Researcher: The target is a DUF4351 domain-containing protein from Pseudomonadota: MMSQFAQDIRKTALQEGRQEGRQEGRQEGEVKGEAKMLLRQLSRRFHPLPDEITERVYGADPNIIESWVDRVLDAKSLDEVFSE

The starting antibody Fv, numbered sequentially along each heavy (HC) and light (LC) chain, is: VH: EVQLQESGPSLVKPSQTLSLTCSVTGDVDSKEDWSWIRKFPGNKLEYMGYISSSNSTEYHPSLKSRISITRDTSKNQHYLQLSSVTTEDTATYYCANRQLVYWGEGTLVTVSA VL: DIVLTQSPATLSVTPGDSVSLSCRASQSVYLALHWYQQKSHESPRLLIKYVDERLSGIPSRFSGSGSGTDFTLSINSVETEDFGMYFCQQSKEDPYTFGGGTKLEIK

Folding the sequences together gives this model.
């Protein structure tokens, strides 16, 4: 089950994506918004984020990003977020 | 701010080894990964490869048998060696960081007899 | 290797025109697509990273869009300093690859 925290991140990302989508395309904004919100949470937990992490998130399938969002609250390290 | 500058010969003969140095000045991050890129006549860019802060390397598959990228952290330099060059290696060579945010000025290397 | 195909090869425009440059990837690069400008006798300059994130100092007339395999760089009201080469580049997987470029030139 997705945590309330992960659900809140997803909801906020969808809202931000819709704003950007109205300017550049709705589906594009939703994908980018979710990735940006994940990166904000990763930065809060594990600051500073290496550029490699930004690259990894922006190069990932949205479904995989959702799985990382599910782990971000409980992970003790960046490696745990990105592990299976 | 970071500045990169390539140095080395502008003319190399076929079958020789092309050797270039990139000198990095300014606010240099010791964790940065460093790369080499070349631009052929006709505006084709090729990402040749990079060396990480842990000295691991990743090379373009077409160059893997001929390329070596190394670094000297104490001098803030990284180096390109490309062996067995032919006229097809004539290009402008750039050094950069891995993410291609900081670029050197580029140096034209001509491979000619 | 991921092939990036840019079109058109050349755009001839008058200052003040608005233009769009296309970059298509042979497979999905998701959001890992970047845009560079290279003027004559200069090094490439990163304009936009990750599809739509303008670097500091890049004028707002430059914007990017797309995801997956189809990407666009838009320049709203071209200025004289904008003429030059434009390249897309992917960082989804090694080796990083570039598109063949679009030349933006004065009509």
């Amino acid at each position: 089950m997705m945590s309330q925290f992960a659900q809140d991140i997803r909801k906020t990302a969808l809202q931000e994506g819709r704003q950007e989508g109205r300017q550049e395309g709705r589906q594009e904004g939703e994908v980018k918004g979710e990735a940006k919100m994940l990166l904000r949470q990763l930065s809060r937990r594990f600051h500073p984020l290496p550029d490699e992490i930004t690259e990894r998130v922006y190069g990932a399938d949205p479904n995989i990003i959702e799985s990382w969002v599910d782990r971000v609250l409980d992970a003790k390290s960046l490696d745990e977020v990105f592990s299976e | 701010e970071v500045q990169l500058q390539e140095s080395g010969p502008s003319l190399v003969k076929p079958s020789q080894t092309l050797s270039l140095t990139c000198s990095v000045t300014g606010d240099v991050d010791s964790k940065e990964d460093w790369s080499w890129i070349r631009k052929f006549p006709g505006n084709k860019l090729e990402y040749m490869g990079y060396i990480s802060s842990s000295n691991s390397t990743e090379y373009h598959p077409s160059l893997k048998s001929r390329i070596s990228i190394t670094r000297d952290t104490s001098k803030n330099q990284h180096y390109l060696q490309l062996s067995s060059v032919t006229t097809e290696d004539t290009a402008t060579y750039y050094c950069a960081n891995r993410q291609l945010v900081y670029w050197g000025e580029g140096t034209l290397v001509t491979v000619s007899a | 290797d991921i092939v990036l195909t840019q079109s058109p090869a050349t755009l001839s425009v008058t200052p003040g025109d608005s233009v769009s440059l296309s970059c298509r990837a042979s497979q999905s690069v998701y959001l890992a697509l970047h845009w560079y400008q290279q003027k004559s006798h200069e090094s490439p300059r990163l304009l936009i990273k990750y599809v739509d994130e303008r670097l500091s100092g890049i004028p707002s007339r430059f914007s990017g869009s797309g995801s997956g395999t189809d990407f666009t760089l838009s320049i709203n009201s071209v200025e004289t300093e904008d003429f030059g080469m434009y390249f897309c580049q992917q960082s989804k997987e090694d080796p990083y690859t570039f598109g063949g470029g679009t030349k933006l030139e004065i009509k």

Modeller: The structures and their effects on binding are all computed, and none is experimentally tested.

Researcher: The first candidate is LC Y30I + LC Y96N. Y30, in CDR-L1, lies against the target's G59–P62 stretch, and Y96, in CDR-L3, hydrogen-bonds to target E55. Would it lose grip?

Modeller: Yes, its predicted grip loosens, and it has no reliable placement on the target. Isoleucine may cover that stretch less well than a ring, or asparagine may fall short of E55. The starting design remains the template.

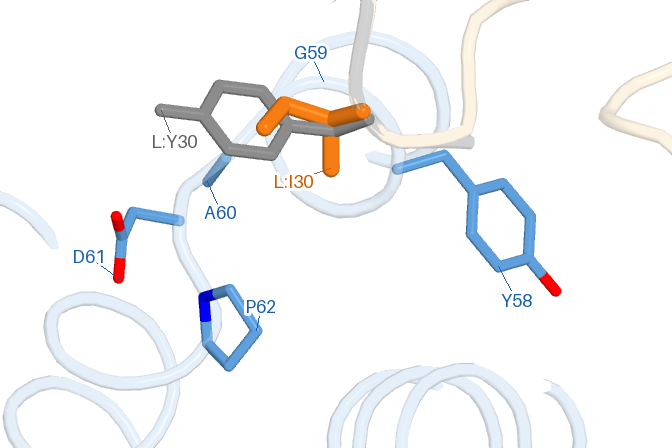
LC Y30I overlaid on the earlier pose beside target Y58–P62, with the old side chain gray, the new orange and the target blue. Here and below, any dashes link polar atoms that lie close in one sampled model; the text follows the consensus of the predictions, so the two can differ.

Researcher: Evaluate LC L31V + LC Y50M: better, worse or equivalent? L31 touches target V31, K32 and Y58, sharing a backbone hydrogen bond with Y58. Y50, in CDR-L2, contacts target K32, T54, E55 and Y58.

Modeller: A far worse predicted binder, with no dependable pose. Shortening the leucine and removing the ring together may strip away the packing around target Y58.

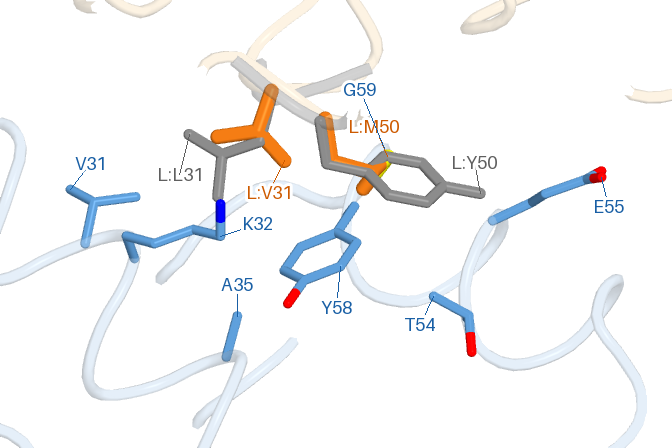
LC L31V + LC Y50M overlaid on the earlier pose near target V31, K32, T54, E55 and Y58.

Researcher: Is HC S30D + LC Y96W a gain or a loss? HC S30 has no lasting target contact, while LC Y96 bonds to target E55.

Modeller: Seemingly a loss in modelled binding, and the pose is uncertain. Tryptophan may be too bulky here, though the added aspartate could also be responsible.

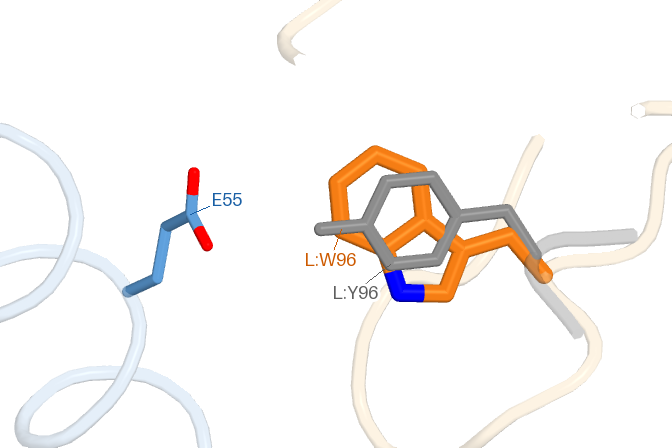
LC Y96W overlaid on the earlier pose beside target E55.

Researcher: Does LC D52E + LC Y96Q strengthen binding? Besides Y96, this replaces D52, which salt-bridges to target K32 but sits near the like-charged target E20.

Modeller: No, predicted binding stays about the same. E52 bridges to both target K32 and K36, still near E20, while Q96 loses the E55 bond. Either the effects cancel or neither matters much. The template is unchanged.

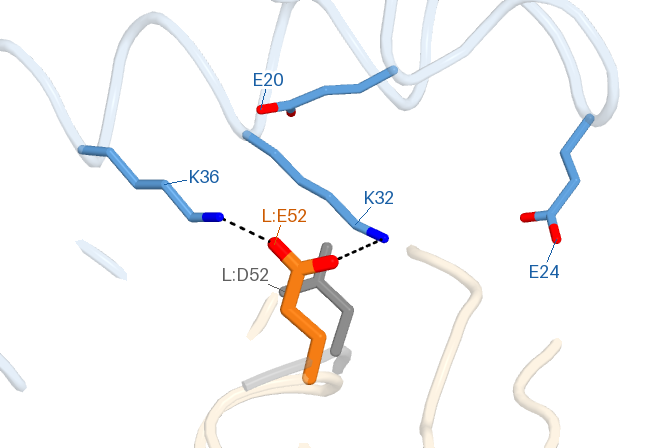
LC D52E among target E20, E24, K32 and K36.

Researcher: Say whether LC L31Y + LC D52V hurts or helps. L31 sits against target V31, K32 and Y58, and D52 pairs with K32.

Modeller: It is predicted to hurt, and no convincing pose emerges. Valine cannot form a salt bridge, and tyrosine may crowd the leucine's space.

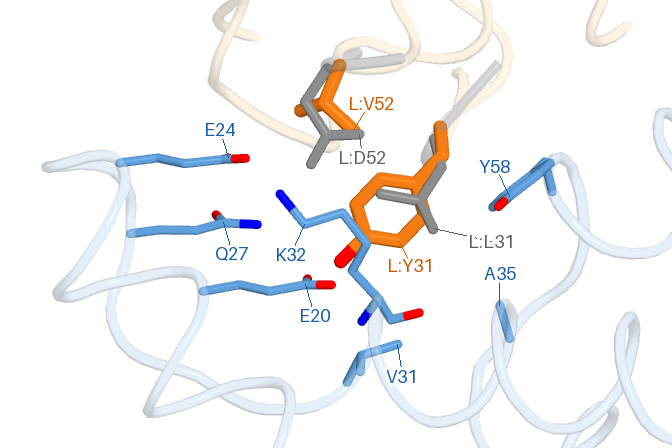
LC L31Y + LC D52V near target E20, V31, K32 and Y58.

Researcher: Would LC L31I + LC E53Y mature affinity? Alongside L31, it replaces E53, which salt-bridges to target K32 and hydrogen-bonds to target Y58.

Modeller: No, predicted affinity erodes sharply, leaving the placement unresolved. Tyrosine gives up the charge, and isoleucine branches closer to the backbone than leucine, which may spoil the fit. Neither is examined alone.

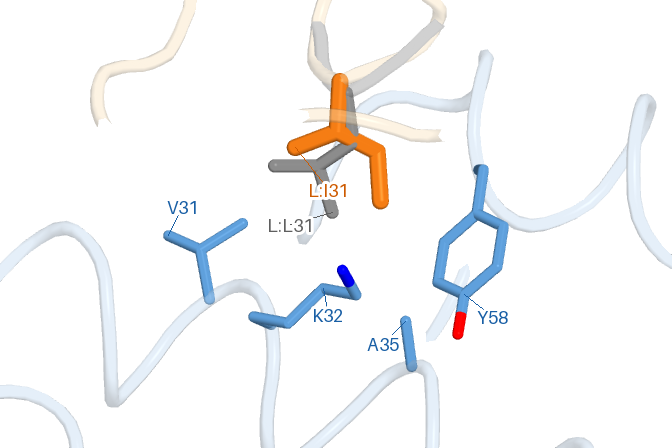
LC L31I overlaid on the earlier pose near target V31, K32, A35 and Y58.

Researcher: Would HC N55G + HC Q99R lose grip? N55 makes no regular target contact, and Q99, in CDR-H3, hydrogen-bonds to target E55.

Modeller: No, its predicted grip tightens, and it becomes the template. R99 lies against target D51, E52 and E55, salt-bridging to E55, and LC S91 gains a hydrogen bond to E55. A long positive side chain suits this acidic helix face, so arginine is the likelier cause, as G55 stays out of contact.

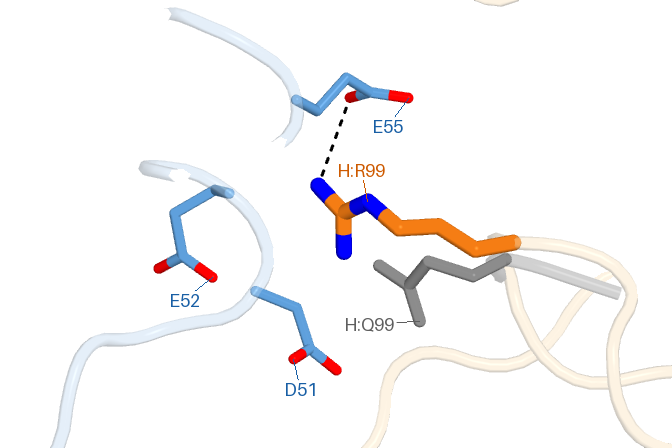
HC Q99R beside target D51, E52 and E55.

Researcher: How does HC V101T + LC K92R compare? V101 has no persistent target contact, and K92, in CDR-L3, only grazes target G59.

Modeller: It is a better predicted binder, and both replacements carry forward. R92 rests on target G59 and hydrogen-bonds to its backbone. Arginine's broad, donor-rich tip may suit that exposed backbone at the helix end. T101 makes no steady contact, though an indirect effect is possible.

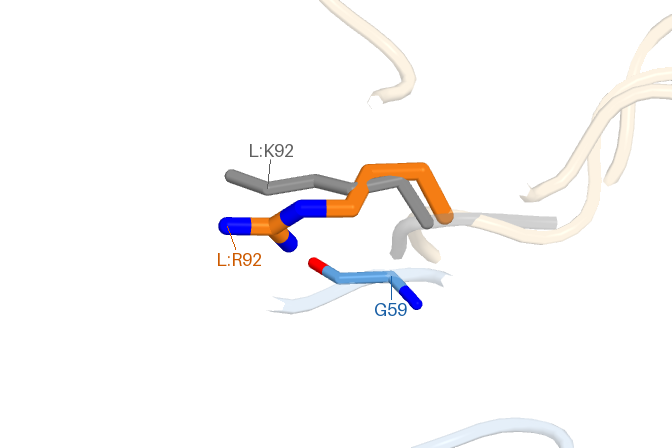
LC K92R beside target G59.

Researcher: Is LC E53D + LC S91W a gain or a loss? In the template, E53 touches and hydrogen-bonds to target Y58, and S91 bonds to target E55.

Modeller: Seemingly a loss in predicted binding. The shorter D53 falls out of contact. W91 leans on E55 without the hydrogen bond, and LC Y50 and Y96 lose their hold on E55. New salt bridges, from HC R98 to target E55 and HC R99 to target D51, apparently fail to compensate.

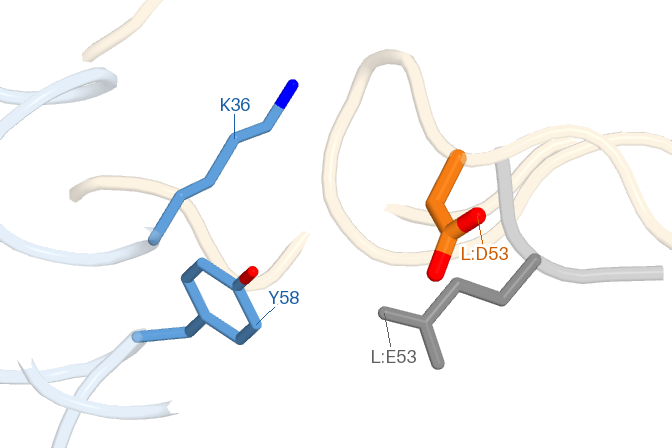
LC E53D near target K36 and Y58.

Researcher: Does HC D33E + LC A32V strengthen binding? D33 has no stable target contact, and A32 shares a backbone hydrogen bond with target Y58.

Modeller: Yes, predicted binding strengthens, making this the template. V32 trades that bond for packing against target E55 and Y58, plausibly filling spare room, and LC E53 gains a salt bridge to target K36. HC E33 stays out of contact. The gain comes despite lost contacts from LC Y96 to target E55, LC Y30 to target P62 and HC R99 to target E52.

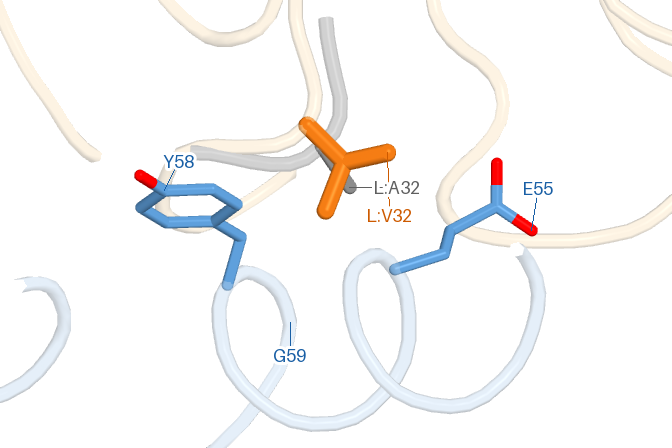
LC A32V beside target E55, Y58 and G59.

Researcher: Does LC V32A + LC R92K hurt or help? V32 nestles against target E55 and Y58, and R92 bonds to the target's G59 backbone.

Modeller: It hurts in the prediction. A32 regains its backbone bond, and HC R99 and LC Y30 recover some packing, but the valine's contacts go and K92 merely brushes G59. This supports valine and arginine as a pair without separating their contributions.

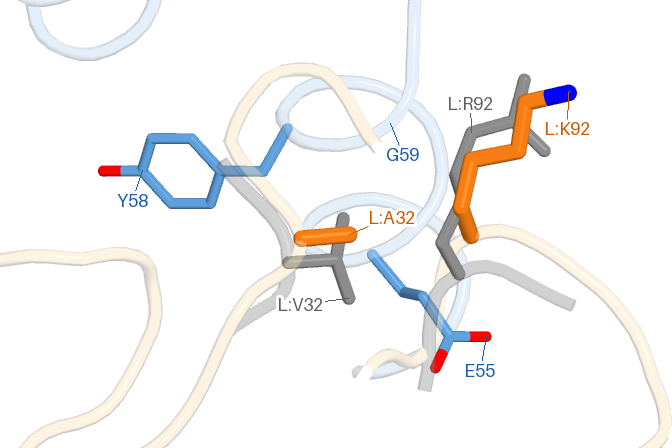
LC V32A + LC R92K near target E55, Y58 and G59.

Researcher: Is HC R99Q + LC R92K affinity-maturing? R99 touches target D51 and salt-bridges to target E55, while R92 holds target G59.

Modeller: No, computed affinity falls steeply. Q99 hardly reaches either acid, K92 touches G59 without hydrogen-bonding, and the bridge from LC E53 to target K36 disappears. The previous candidate shares LC R92K and drops less, which points to HC R99 as a major contributor.

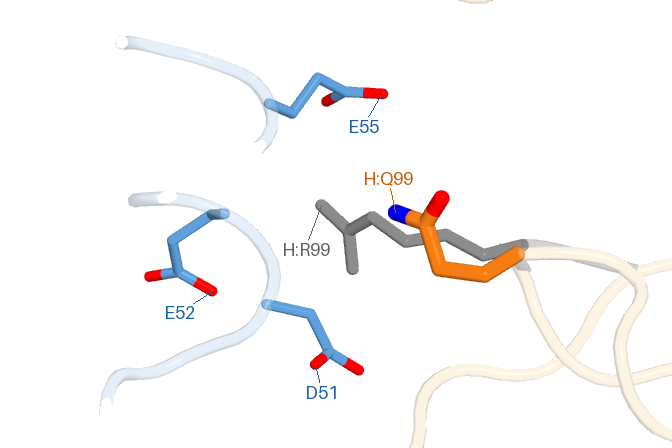
HC R99Q beside target D51, E52 and E55.

Researcher: Would LC Y30G + LC E93Q lose grip? Y30 covers target G59, A60 and D61, and E93 makes no consistent contact.

Modeller: Yes, its modelled grip loosens. G30 only skims target Y58, and Q93 remains out of contact. Losing the ring's coverage is the likely reason, perhaps along with a floppier CDR-L1.

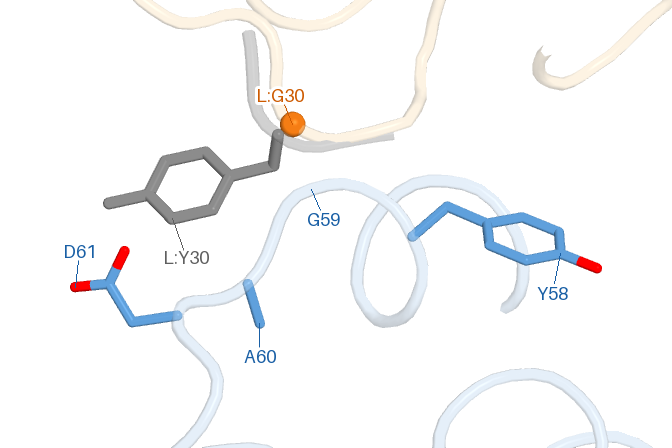
LC Y30G beside target Y58–D61.

Researcher: Evaluate HC R99M + LC Y30T. R99 engages target D51 and E55, and Y30 spans target G59–D61.

Modeller: A much worse predicted binder. Methionine is long but uncharged and scarcely meets the acids. T30 hydrogen-bonds to the target's Y58 and G59 backbone but leaves A60 and D61 uncovered. HC R98 picks up a salt bridge to E55, while LC V32 loses E55 and LC E53 loses target K36. New polar bonds seem a poor substitute for the arginine and the ring.

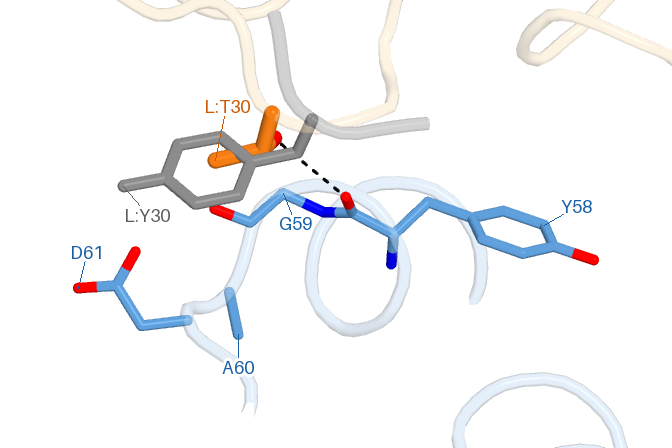
LC Y30T beside target Y58–D61.

Researcher: Is HC R99K + LC R92P a gain or a loss? These arginines bond to target E55 and G59, respectively.

Modeller: Seemingly a large loss in predicted binding. K99 touches target D51 but makes no bridge to E55, so charge alone appears insufficient. Proline cannot donate a hydrogen bond to G59 and may distort CDR-L3. LC E53 again loses target K36.

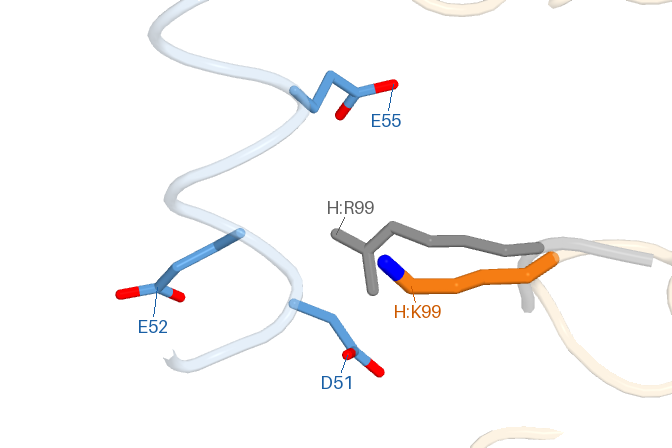
HC R99K beside target D51, E52 and E55.

Researcher: Does HC R99K + LC Y50L strengthen binding? R99 pairs with target E55, and Y50 lies along target T54, E55 and Y58.

Modeller: No, predicted binding gets far weaker. K99 bonds to the target's D51 backbone and again misses the E55 bridge. L50 keeps T54 and Y58 but loses E55, and LC E53 loses its K36 bridge and Y58 packing. Arginine's reach and tyrosine's flat face may both matter.

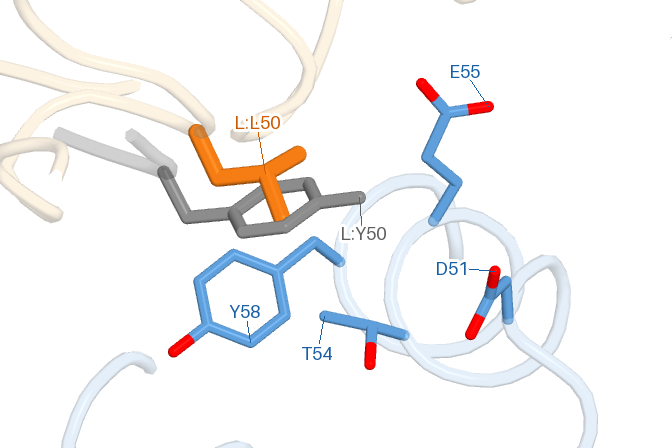
LC Y50L beside target D51, T54, E55 and Y58.

Researcher: Say whether LC Y30F + LC Y50F hurts or helps. Y30 rests on target G59–D61, and Y50 on target T54, E55 and Y58.

Modeller: It is expected to hurt. Both rings keep their partners, so their own contacts do not explain the drop. HC R99 gains packing on target E55, but LC V32 and S91 lose their E55 contacts and LC E53 loses target K36. One or both hydroxyls may help organize this polar neighborhood.

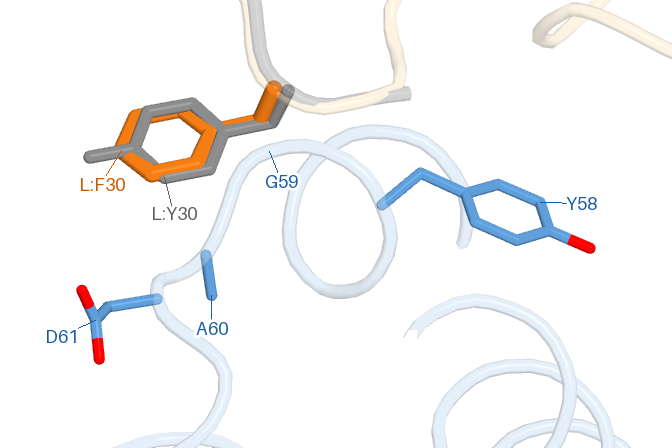
LC Y30F beside target Y58–D61.

Researcher: Which design is best overall?

Modeller: The template carrying HC D33E + HC N55G + HC Q99R + HC V101T + LC A32V + LC K92R. It is predicted to bind far better than the start, with a moderately confident interface. Its sequence is: VH: EVQLQESGPSLVKPSQTLSLTCSVTGDVDSKEEWSWIRKFPGNKLEYMGYISSSGSTEYHPSLKSRISITRDTSKNQHYLQLSSVTTEDTATYYCANRRLTYWGEGTLVTVSA VL: DIVLTQSPATLSVTPGDSVSLSCRASQSVYLVLHWYQQKSHESPRLLIKYVDERLSGIPSRFSGSGSGTDFTLSINSVETEDFGMYFCQQSREDPYTFGGGTKLEIK

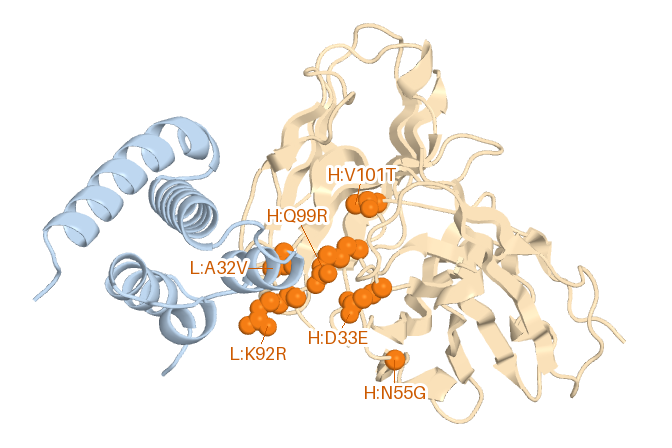
The final complex, with the target pale blue, the binder pale orange and side chains differing from the start as orange spheres.

Researcher: What does this target want from a binder?

Modeller: The predictions favor arginine at HC 99, facing target D51 and E55, and at LC 92, bonding to the G59 backbone. Around target Y58 they favor leucine at LC 31, valine at LC 32 and tyrosine at LC 50, with LC Y30 covering target G59–D61. Acids at LC 52 and 53 meet target K32 and K36, and the longer glutamate at 53 also reaches Y58. A small LC S91 bonds to target E55, while LC framework residues S65, G66 and S67 rest along target E24 and E28.

Since the replacements come in pairs, individual roles remain inferences. The predictions argue against replacing either arginine, even with lysine, shrinking the two tyrosines or removing their hydroxyls, reshaping LC L31, neutralizing the CDR-L2 acids, and adding bulk at LC 91.